The binder covered a largely helical surface of the TniB protein from Pseudomonadota, where a patch of valine, leucine and alanine side chains is bordered by several acidic residues. The design was a 92-residue minibinder that met this surface mainly through its second and third helices. All structures and outcomes described here were computed, and none rests on a binding measurement.

Target sequence: MPTPIRIVRDRILKQDKGDRAFVELLLMARALGDVGLETLEVACDLILQTGSIAAAIVMNEMRRLSEVARPKTLRSITYTNLANRT

Starting binder sequence: PARSRPIRTARERRAYAELLARLEPLLARRPGNPDLAKIRIPYYGGRRLLRGGLPVPPDMVARLDEYIREYRRRNDDPAFDEVLRRLERIRA

In silico complex, binder last:
């Protein structure tokens, strides 16, 4: 497990329902596919440098980072468009 | 693998900022290339830390280097080689 993820995990696990919160982070990473682990790792690095360590904050950072990894001009969210990548 | 120190001093941060500035137009040339998606994550993380006046962790720099090398193995795009040379100097 990458170091920034392990540090964030250990701190989240000390919180009430922290085990469930950390599982949600892992499920989000899985849902992001190929960039999921990288997104979680960089989000953890940012949070350790800048803010309170809470799963909701990490998830918001993961969402922001995942947007920069994807093609920009998605007018609607459709799975057909993802299947027809050029 | 040996970990380098964070990007922390003004000199180190200027060198890394220059590296990221060189990387930006290369990432923009192929917005839909899936091999570039992994690079954008540590690129943006580093940019946000530099703009915030914060150190850049060595694992973030290592991930950037790893993903650019992976892209270069799969794509004939020698423009990234200058970025890799700068990364080698920063990580030394």
């Amino acid at each position: 497990m990458p170091t920034p993820i392990r540090i964030v995990r250990d701190r989240i696990l000390k919180q009430d329902k922290g085990d469930r919160a950390f599982v949600e982070l892992l499920l989000m990473a899985r849902a992001l596919g190929d960039v999921g682990l990288e997104t979680l790792e960089v989000a953890c690095d940012l949070i350790l440098q800048t803010g309170s360590i809470a799963a909701a904050i990490v998830m918001n950072e993961m969402r922001r980072l995942s947007e920069v990894a994807r093609p920009k001009t998605l007018r609607s969210i459709t799975y057909t468009n993802l299947a027809n990548r050029t | 693998p040996a970990r380098s120190r964070p990007i922390r001093t003004a000199r180190e941060r200027r060198a890394y900022a220059e590296l990221l500035a060189r990387l930006e137009p290369l990432l923009a040339r192929r917005p839909g290339n899936p091999d570039l998606a992994k690079i954008r994550i540590p690129y943006y993380g580093g940019r946000r830390l530099l703009r915030g006046g914060l150190p850049v962790p060595p694992d973030m720099v290592a991930r950037l280097d790893e993903y650019i090398r992976e892209y270069r193995r799969r794509n004939d795009d020698p423009a990234f080689d200058e970025v890799l040379r700068r990364l080698e100097r920063i990580r030394a």

Each mutant was compared with the parent sequence, meaning the best design available at that point.

## Mutant 1: R40E

With R40E, the modelled interface deteriorated sharply. Arg40, in the binder's second helix, had rested against target Ala69, whereas the mutant could not be placed reliably on the target. Glutamate shortens the side chain and reverses its charge, which may be unfavorable near an already acidic surface.

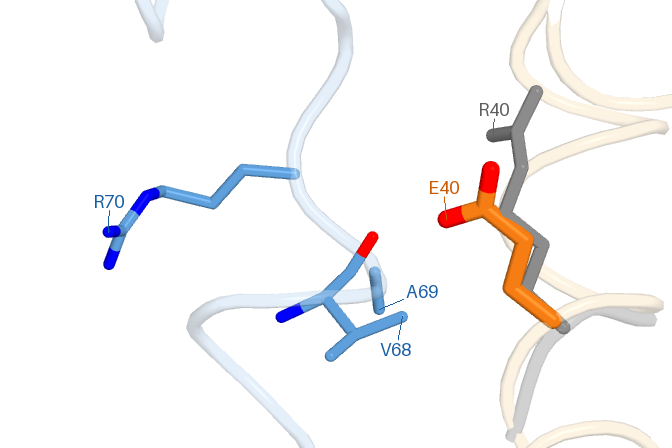
R40E is shown with the old side chain in gray, the new one in orange, and target Val68, Ala69 and Arg70 in blue. Each close-up shows one of several predicted models, with close polar atoms joined by dashes; the description keeps to bonds found in a majority of the models.

## Mutant 2: A37L and Y44E

The combination of A37L and Y44E was inferior by the score. In the parent's second helix, Ala37 had only grazed target Val35 and Ala69, while Tyr44 lay against target Leu65 and Val68. No dependable complex was obtained. A carboxylate would be a poor partner for those hydrophobic residues, although the larger leucine may also have contributed.

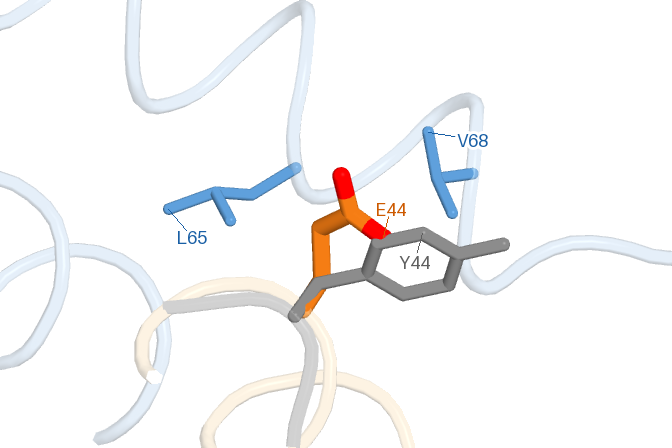
Y44E is shown beside target Leu65 and Val68.

## Mutant 3: R40W and L49F

Introducing R40W and L49F together lowered predicted affinity. Both lie in the second helix, where Arg40 had contacted target Ala69 and Leu49 had fitted against target Leu46 and Gln49. The mutant's binding mode was uncertain. Bulky aromatic rings may have fitted these sites poorly, but their effects could not be separated.

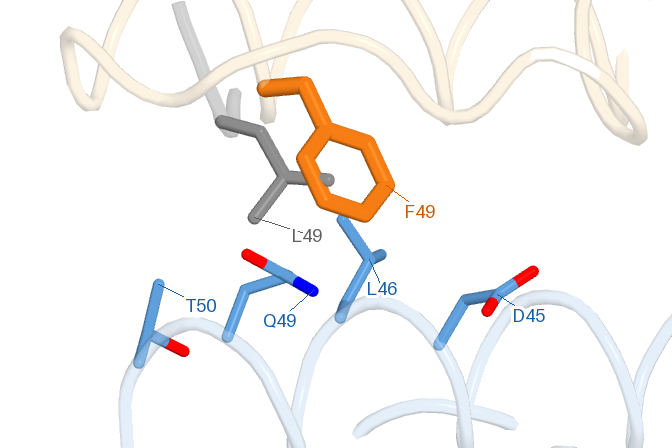
L49F is shown with target Asp45, Leu46, Gln49 and Thr50.

## Mutant 4: R63T

R63T was far inferior to the parent sequence by the score. Arg63 in the third helix had lain against target Glu41 and formed a salt bridge with it, and the mutant had no well-defined position on the target. Threonine cannot form that bridge, and its β-branched side chain also suits helices poorly, so the loss of charge was not necessarily the cause.

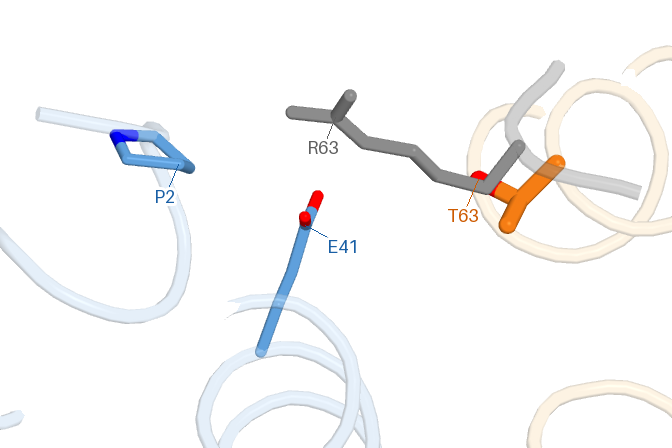
R63T appears with target Pro2 and Glu41.

## Mutant 5: P57Q

Predicted affinity was lower with P57Q. Pro57, in the loop before the binder's third helix, had sat against target Asp45, and the glutamine variant gave no trustworthy complex. Proline restricts the backbone, so replacing it may have loosened the loop as well as altering a small contact.

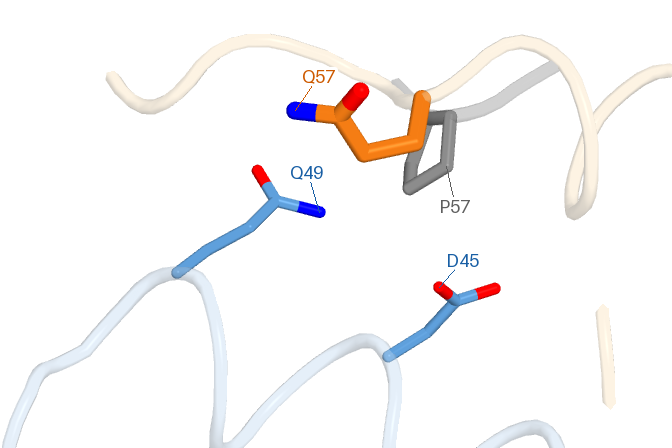
P57Q is shown near target Asp45 and Gln49.

## Mutant 6: P34D

P34D improved the modelled interface and was carried forward. Pro34, early in the second helix, had made no consistent target contact, whereas Asp34 formed a salt bridge with target Arg70. This charge pair probably anchored the end of the helix.

Nearby, binder Ala37 gained contact with target Arg70, and binder Arg40 formed a hydrogen bond to the backbone of target Ala69. Binder Ile41 exchanged its contact with target Leu65 for one with Val35, and binder Lys38 lost its salt bridge to target Glu38.

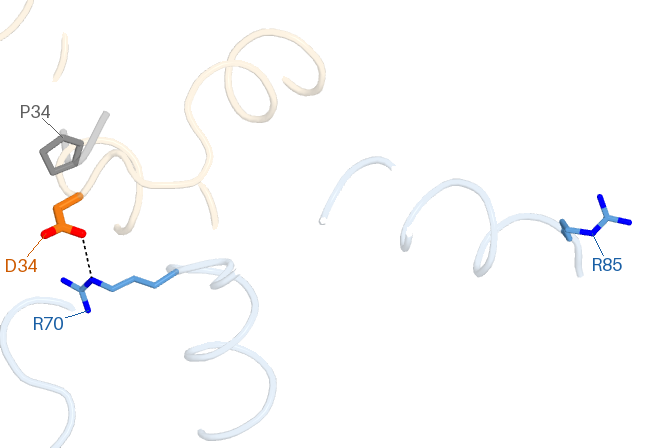
P34D is shown with target Arg70 and Arg85.

## Mutant 7: P31I

With P31I, predicted affinity was higher, and this mutant became the parent sequence. Pro31, in the loop before the second helix, had only brushed target Pro71, but Ile31 packed against it. Binder Asp34 also settled against target Arg70, and binder Met60 gained contact with target Val42. The larger hydrophobic side chain plausibly reached a nonpolar ring that proline had left mostly uncovered.

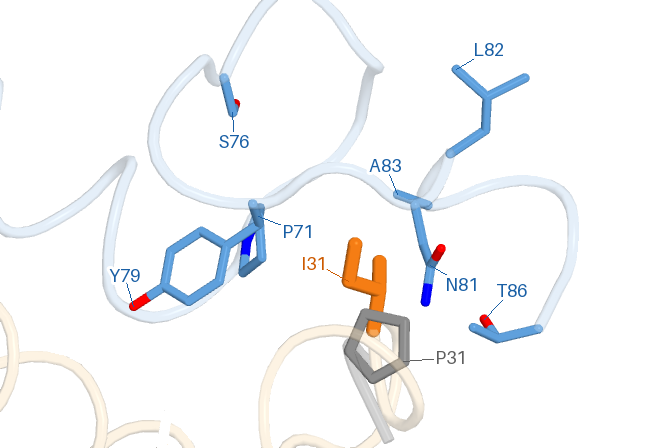
P31I is shown among target residues including Pro71, Tyr79 and Leu82.

## Mutant 8: Y43L

Y43L caused a large deterioration of the modelled interface. Tyr43 in the second helix had leaned on target Tyr79, and the mutant could not be positioned with confidence. Leucine is hydrophobic but shorter and not flat, which suggests that the reach or shape of the aromatic side chain mattered here.

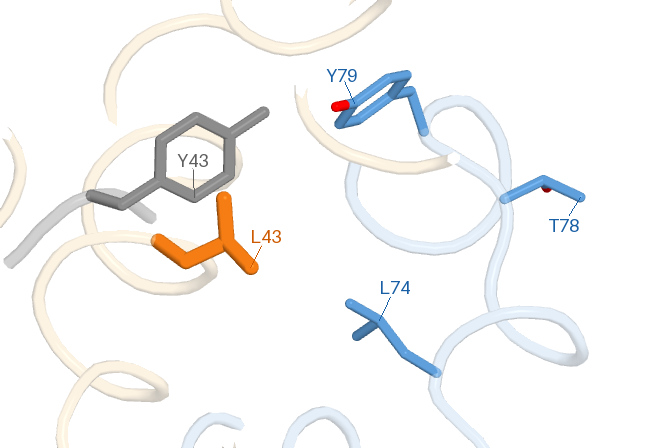
Y43L appears with target Leu74, Thr78 and Tyr79.

## Mutant 9: K38A

K38A left predicted affinity essentially unchanged and was not retained. Lys38 in the second helix had rested on target Val35, whereas Ala38 only skimmed target Val35 and Glu38. The lysine had already lost its salt bridge in mutant 6, and its remaining contact appeared to contribute little.

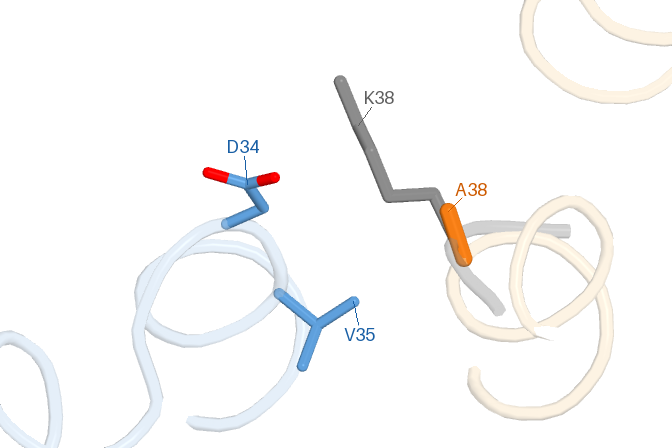
K38A is shown beside target Asp34 and Val35.

## Mutant 10: L27P

The L27P mutant was markedly inferior by the score. Leu27 in the first helix had no persistent target contact, so lost contacts did not explain why the complex became uncertain. Proline lacks the backbone amide hydrogen used in helical hydrogen bonding and probably disturbed the binder's own fold.

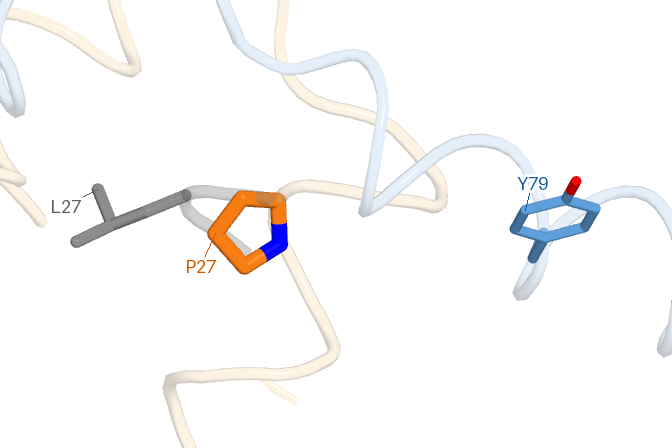
L27P is shown with target Tyr79.

## Mutant 11: M60Y

Predicted affinity was much lower with M60Y. Met60 in the third helix had lain across target Val42 and Asp45, and no reliable arrangement emerged for the mutant. Flexible methionine can adapt to a confined space, where a rigid tyrosine ring may not have fitted.

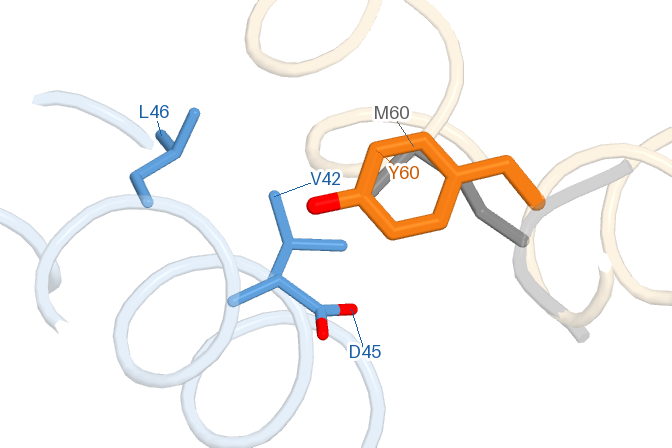
M60Y, with the variant laid onto the parent's pose, is shown with target Val42, Asp45 and Leu46.

## Mutant 12: R63S

R63S was about level with the parent sequence by the score and was not adopted. In this parent, Arg63 had packed against target Glu38 and Glu41 and formed salt bridges with both and with Asp45. Ser63 scarcely reached the two glutamates. Binder Asp59 gained contact with target Pro4 but lay near the like charge of target Asp45, and binder Leu54 lost contact with target Gln49.

The salt bridges therefore seemed dispensable in this background. The large penalty for R63T may have reflected threonine's branching or the different parent in which it was tested.

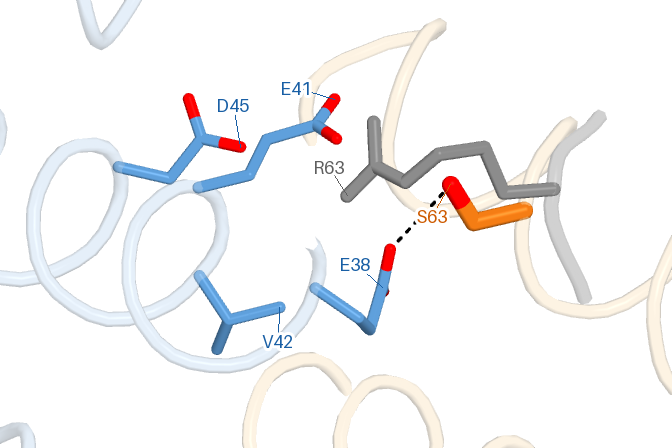
R63S is shown with target Glu38, Glu41, Val42 and Asp45.

## Mutant 13: R40M and I41H

When R40M was paired with I41H, the modelled interface deteriorated greatly. Binder Arg40 had contacted target Val68, Ala69 and Pro71 and donated a hydrogen bond to the Ala69 backbone. Binder Ile41 had nestled among target Val35, Glu38, Thr39, Val42 and Ala69. The mutant had no convincing placement. Methionine cannot supply that hydrogen bond, and histidine brings a polar ring into a largely nonpolar site, so either could have been responsible.

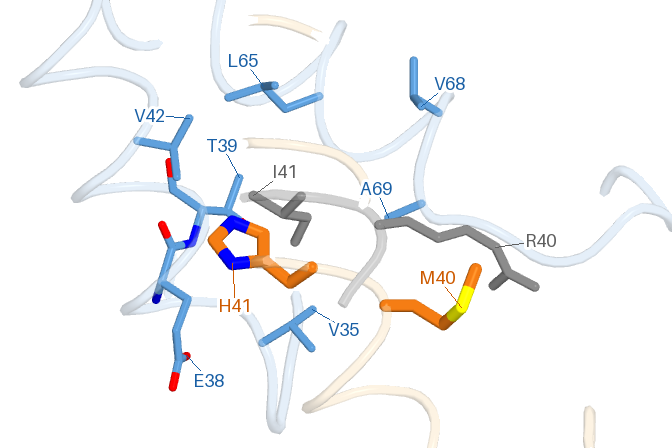
I41H and R40M are shown with target residues including Val35, Val42, Val68 and Ala69.

## Mutant 14: D34P

D34P, which restored the starting residue, gave lower predicted affinity. Binder Asp34 had provided packing and a salt bridge to target Arg70, whereas proline made no lasting contact. The binder shifted, bringing its Asp59 near the like charge of target Glu41 and ending the packing of its Arg63 on that residue. Together with mutant 6, this supported a role for the charge pair with target Arg70.

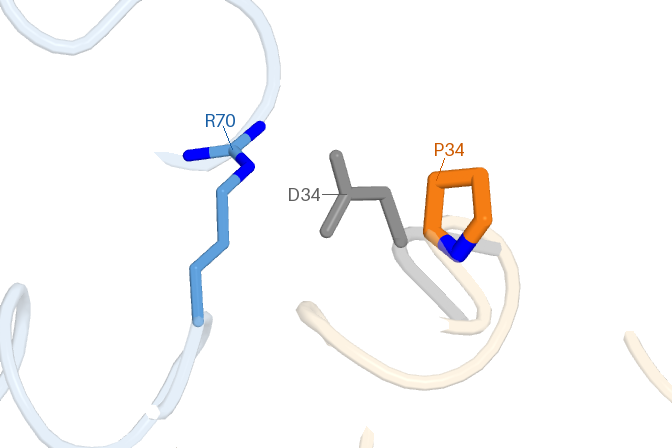
D34P is shown beside target Arg70.

## Mutant 15: E24L and L49H

The mutant carrying E24L and L49H was far inferior by the score. Glu24 in the first helix had made only glancing contact with target Thr78, while binder Leu49 had fitted against target Leu46 and Gln49. The new complex was poorly defined. Polar histidine may have been a bad match for target Leu46, but an effect of E24L could not be excluded.

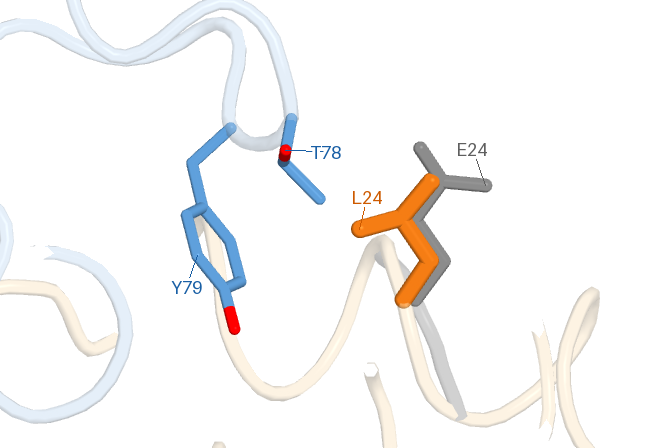
E24L, with the variant laid onto the parent's pose, is shown with target Thr78 and Tyr79.

## Mutant 16: I31M

I31M lowered predicted affinity substantially. Binder Ile31 had rested on target Pro71, whereas Met31 found no stable partner. The binder moved, and both its Asp34 salt bridge and its Ala37 contact with target Arg70 were lost. Hydrophobicity alone seemed insufficient, and the compact, branched isoleucine may have held this region in place better than flexible methionine.

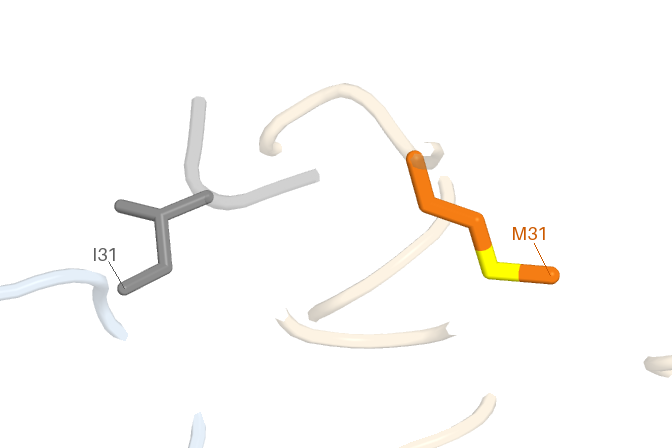
I31M is shown with the old binder laid onto the new pose and no target residue close enough to be drawn.

## Mutant 17: L27K and I41V

With L27K and I41V, the modelled interface deteriorated severely. Binder Leu27 had no regular target partner, whereas Ile41 had occupied the site formed by target Val35, Glu38, Thr39, Val42 and Ala69. The mutant's position was unresolved. Valine may have underfilled that site, or lysine may have disturbed the packing of the first helix.

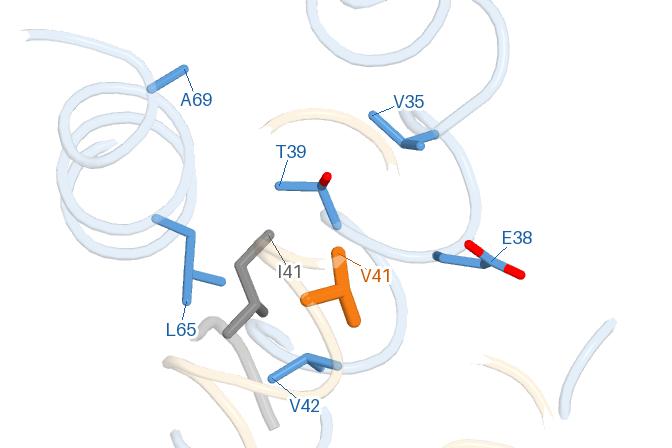
I41V is shown among target Val35, Glu38, Thr39, Val42, Leu65 and Ala69.

## Mutant 18: L54S and D59H

The pair L54S and D59H was superior by the score, and both mutations entered the parent sequence. Leu54, in a binder loop, had touched target Gln49, and Ser54 kept that contact while adding a hydrogen bond. Asp59 in the third helix had lacked a steady partner, whereas His59 lay against target Pro4, Glu41 and Asp45 and hydrogen-bonded to Asp45.

The binder shifted, and its Arg63 no longer packed against target Glu41. Both new residues can donate hydrogen bonds, which probably suited this polar, acidic edge, but neither was tested alone.

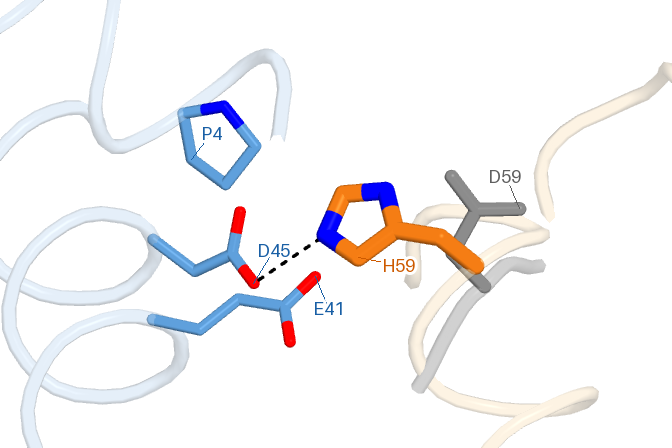
D59H is shown with target Pro4, Glu41 and Asp45.

## Mutant 19: G32L

G32L made no appreciable difference to predicted affinity, and glycine was kept. Gly32, in the loop before the second helix, had lightly touched target Pro71, while Leu32 made no sustained contact. The added side chain apparently found nothing useful to cover.

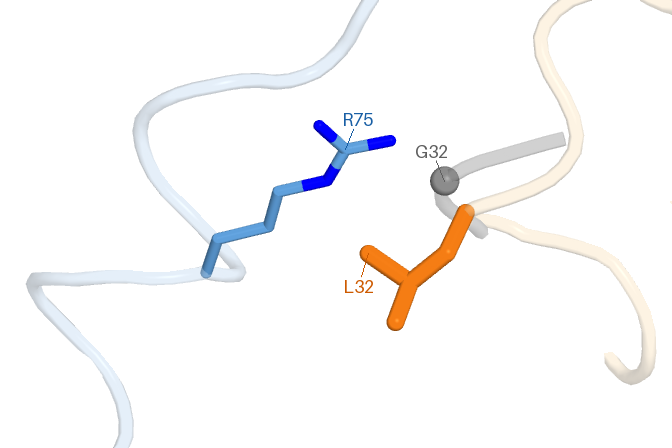
G32L is shown with target Arg75.

## The resulting design

The best design was mutant 18, which carried P31I, P34D, L54S and D59H. It was far superior to the starting design by the score, and its interface was predicted with confidence.

Final binder sequence: PARSRPIRTARERRAYAELLARLEPLLARRIGNDDLAKIRIPYYGGRRLLRGGSPVPPHMVARLDEYIREYRRRNDDPAFDEVLRRLERIRA

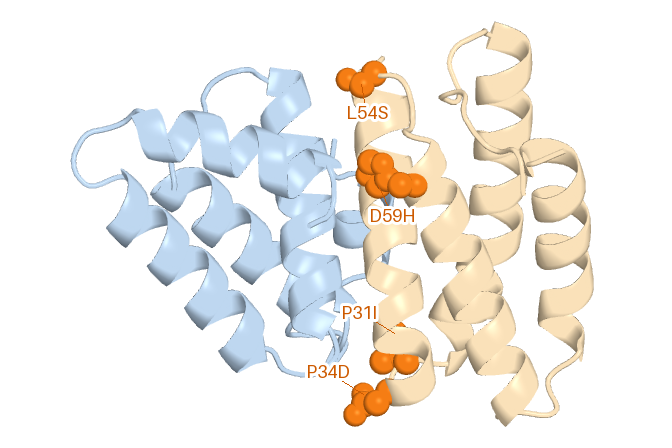
The whole final complex is shown with the target in pale blue, the binder in pale orange, and side chains that differ from the start as orange spheres.

## What the predictions favored

The predictions favored a hydrophobic core of contacts, with binder Ile41 among target Val35, Val42 and Ala69, Tyr44 on target Leu65 and Val68, Leu49 on target Leu46, and a flexible Met60 on target Val42. Binder positions 41, 44 and 49 were changed only in double mutants, so their individual requirements remained less certain. Single mutations supported keeping arginine at binder position 40, where it bonded to the target backbone, and tyrosine at 43.

Around this core, the preferred binder had a branched hydrophobic residue at 31 against target Pro71 and an acidic residue at 34 opposite target Arg70. Serine at 54 and histidine at 59 were favored as a pair, forming hydrogen bonds to target Gln49 and Asp45. Binder Arg48 and Tyr67 made polar contacts with target Glu61 and Glu38, respectively, but were never varied. Leucine at 32, alanine at 38 and serine at 63 were tolerated without benefit.

The predictions argued against proline at binder position 27 or 34, methionine at 31, a negative charge at 40, leucine at 43, glutamine in place of the loop proline at 57, a bulky tyrosine at 60 and, at least in the starting background, threonine at 63.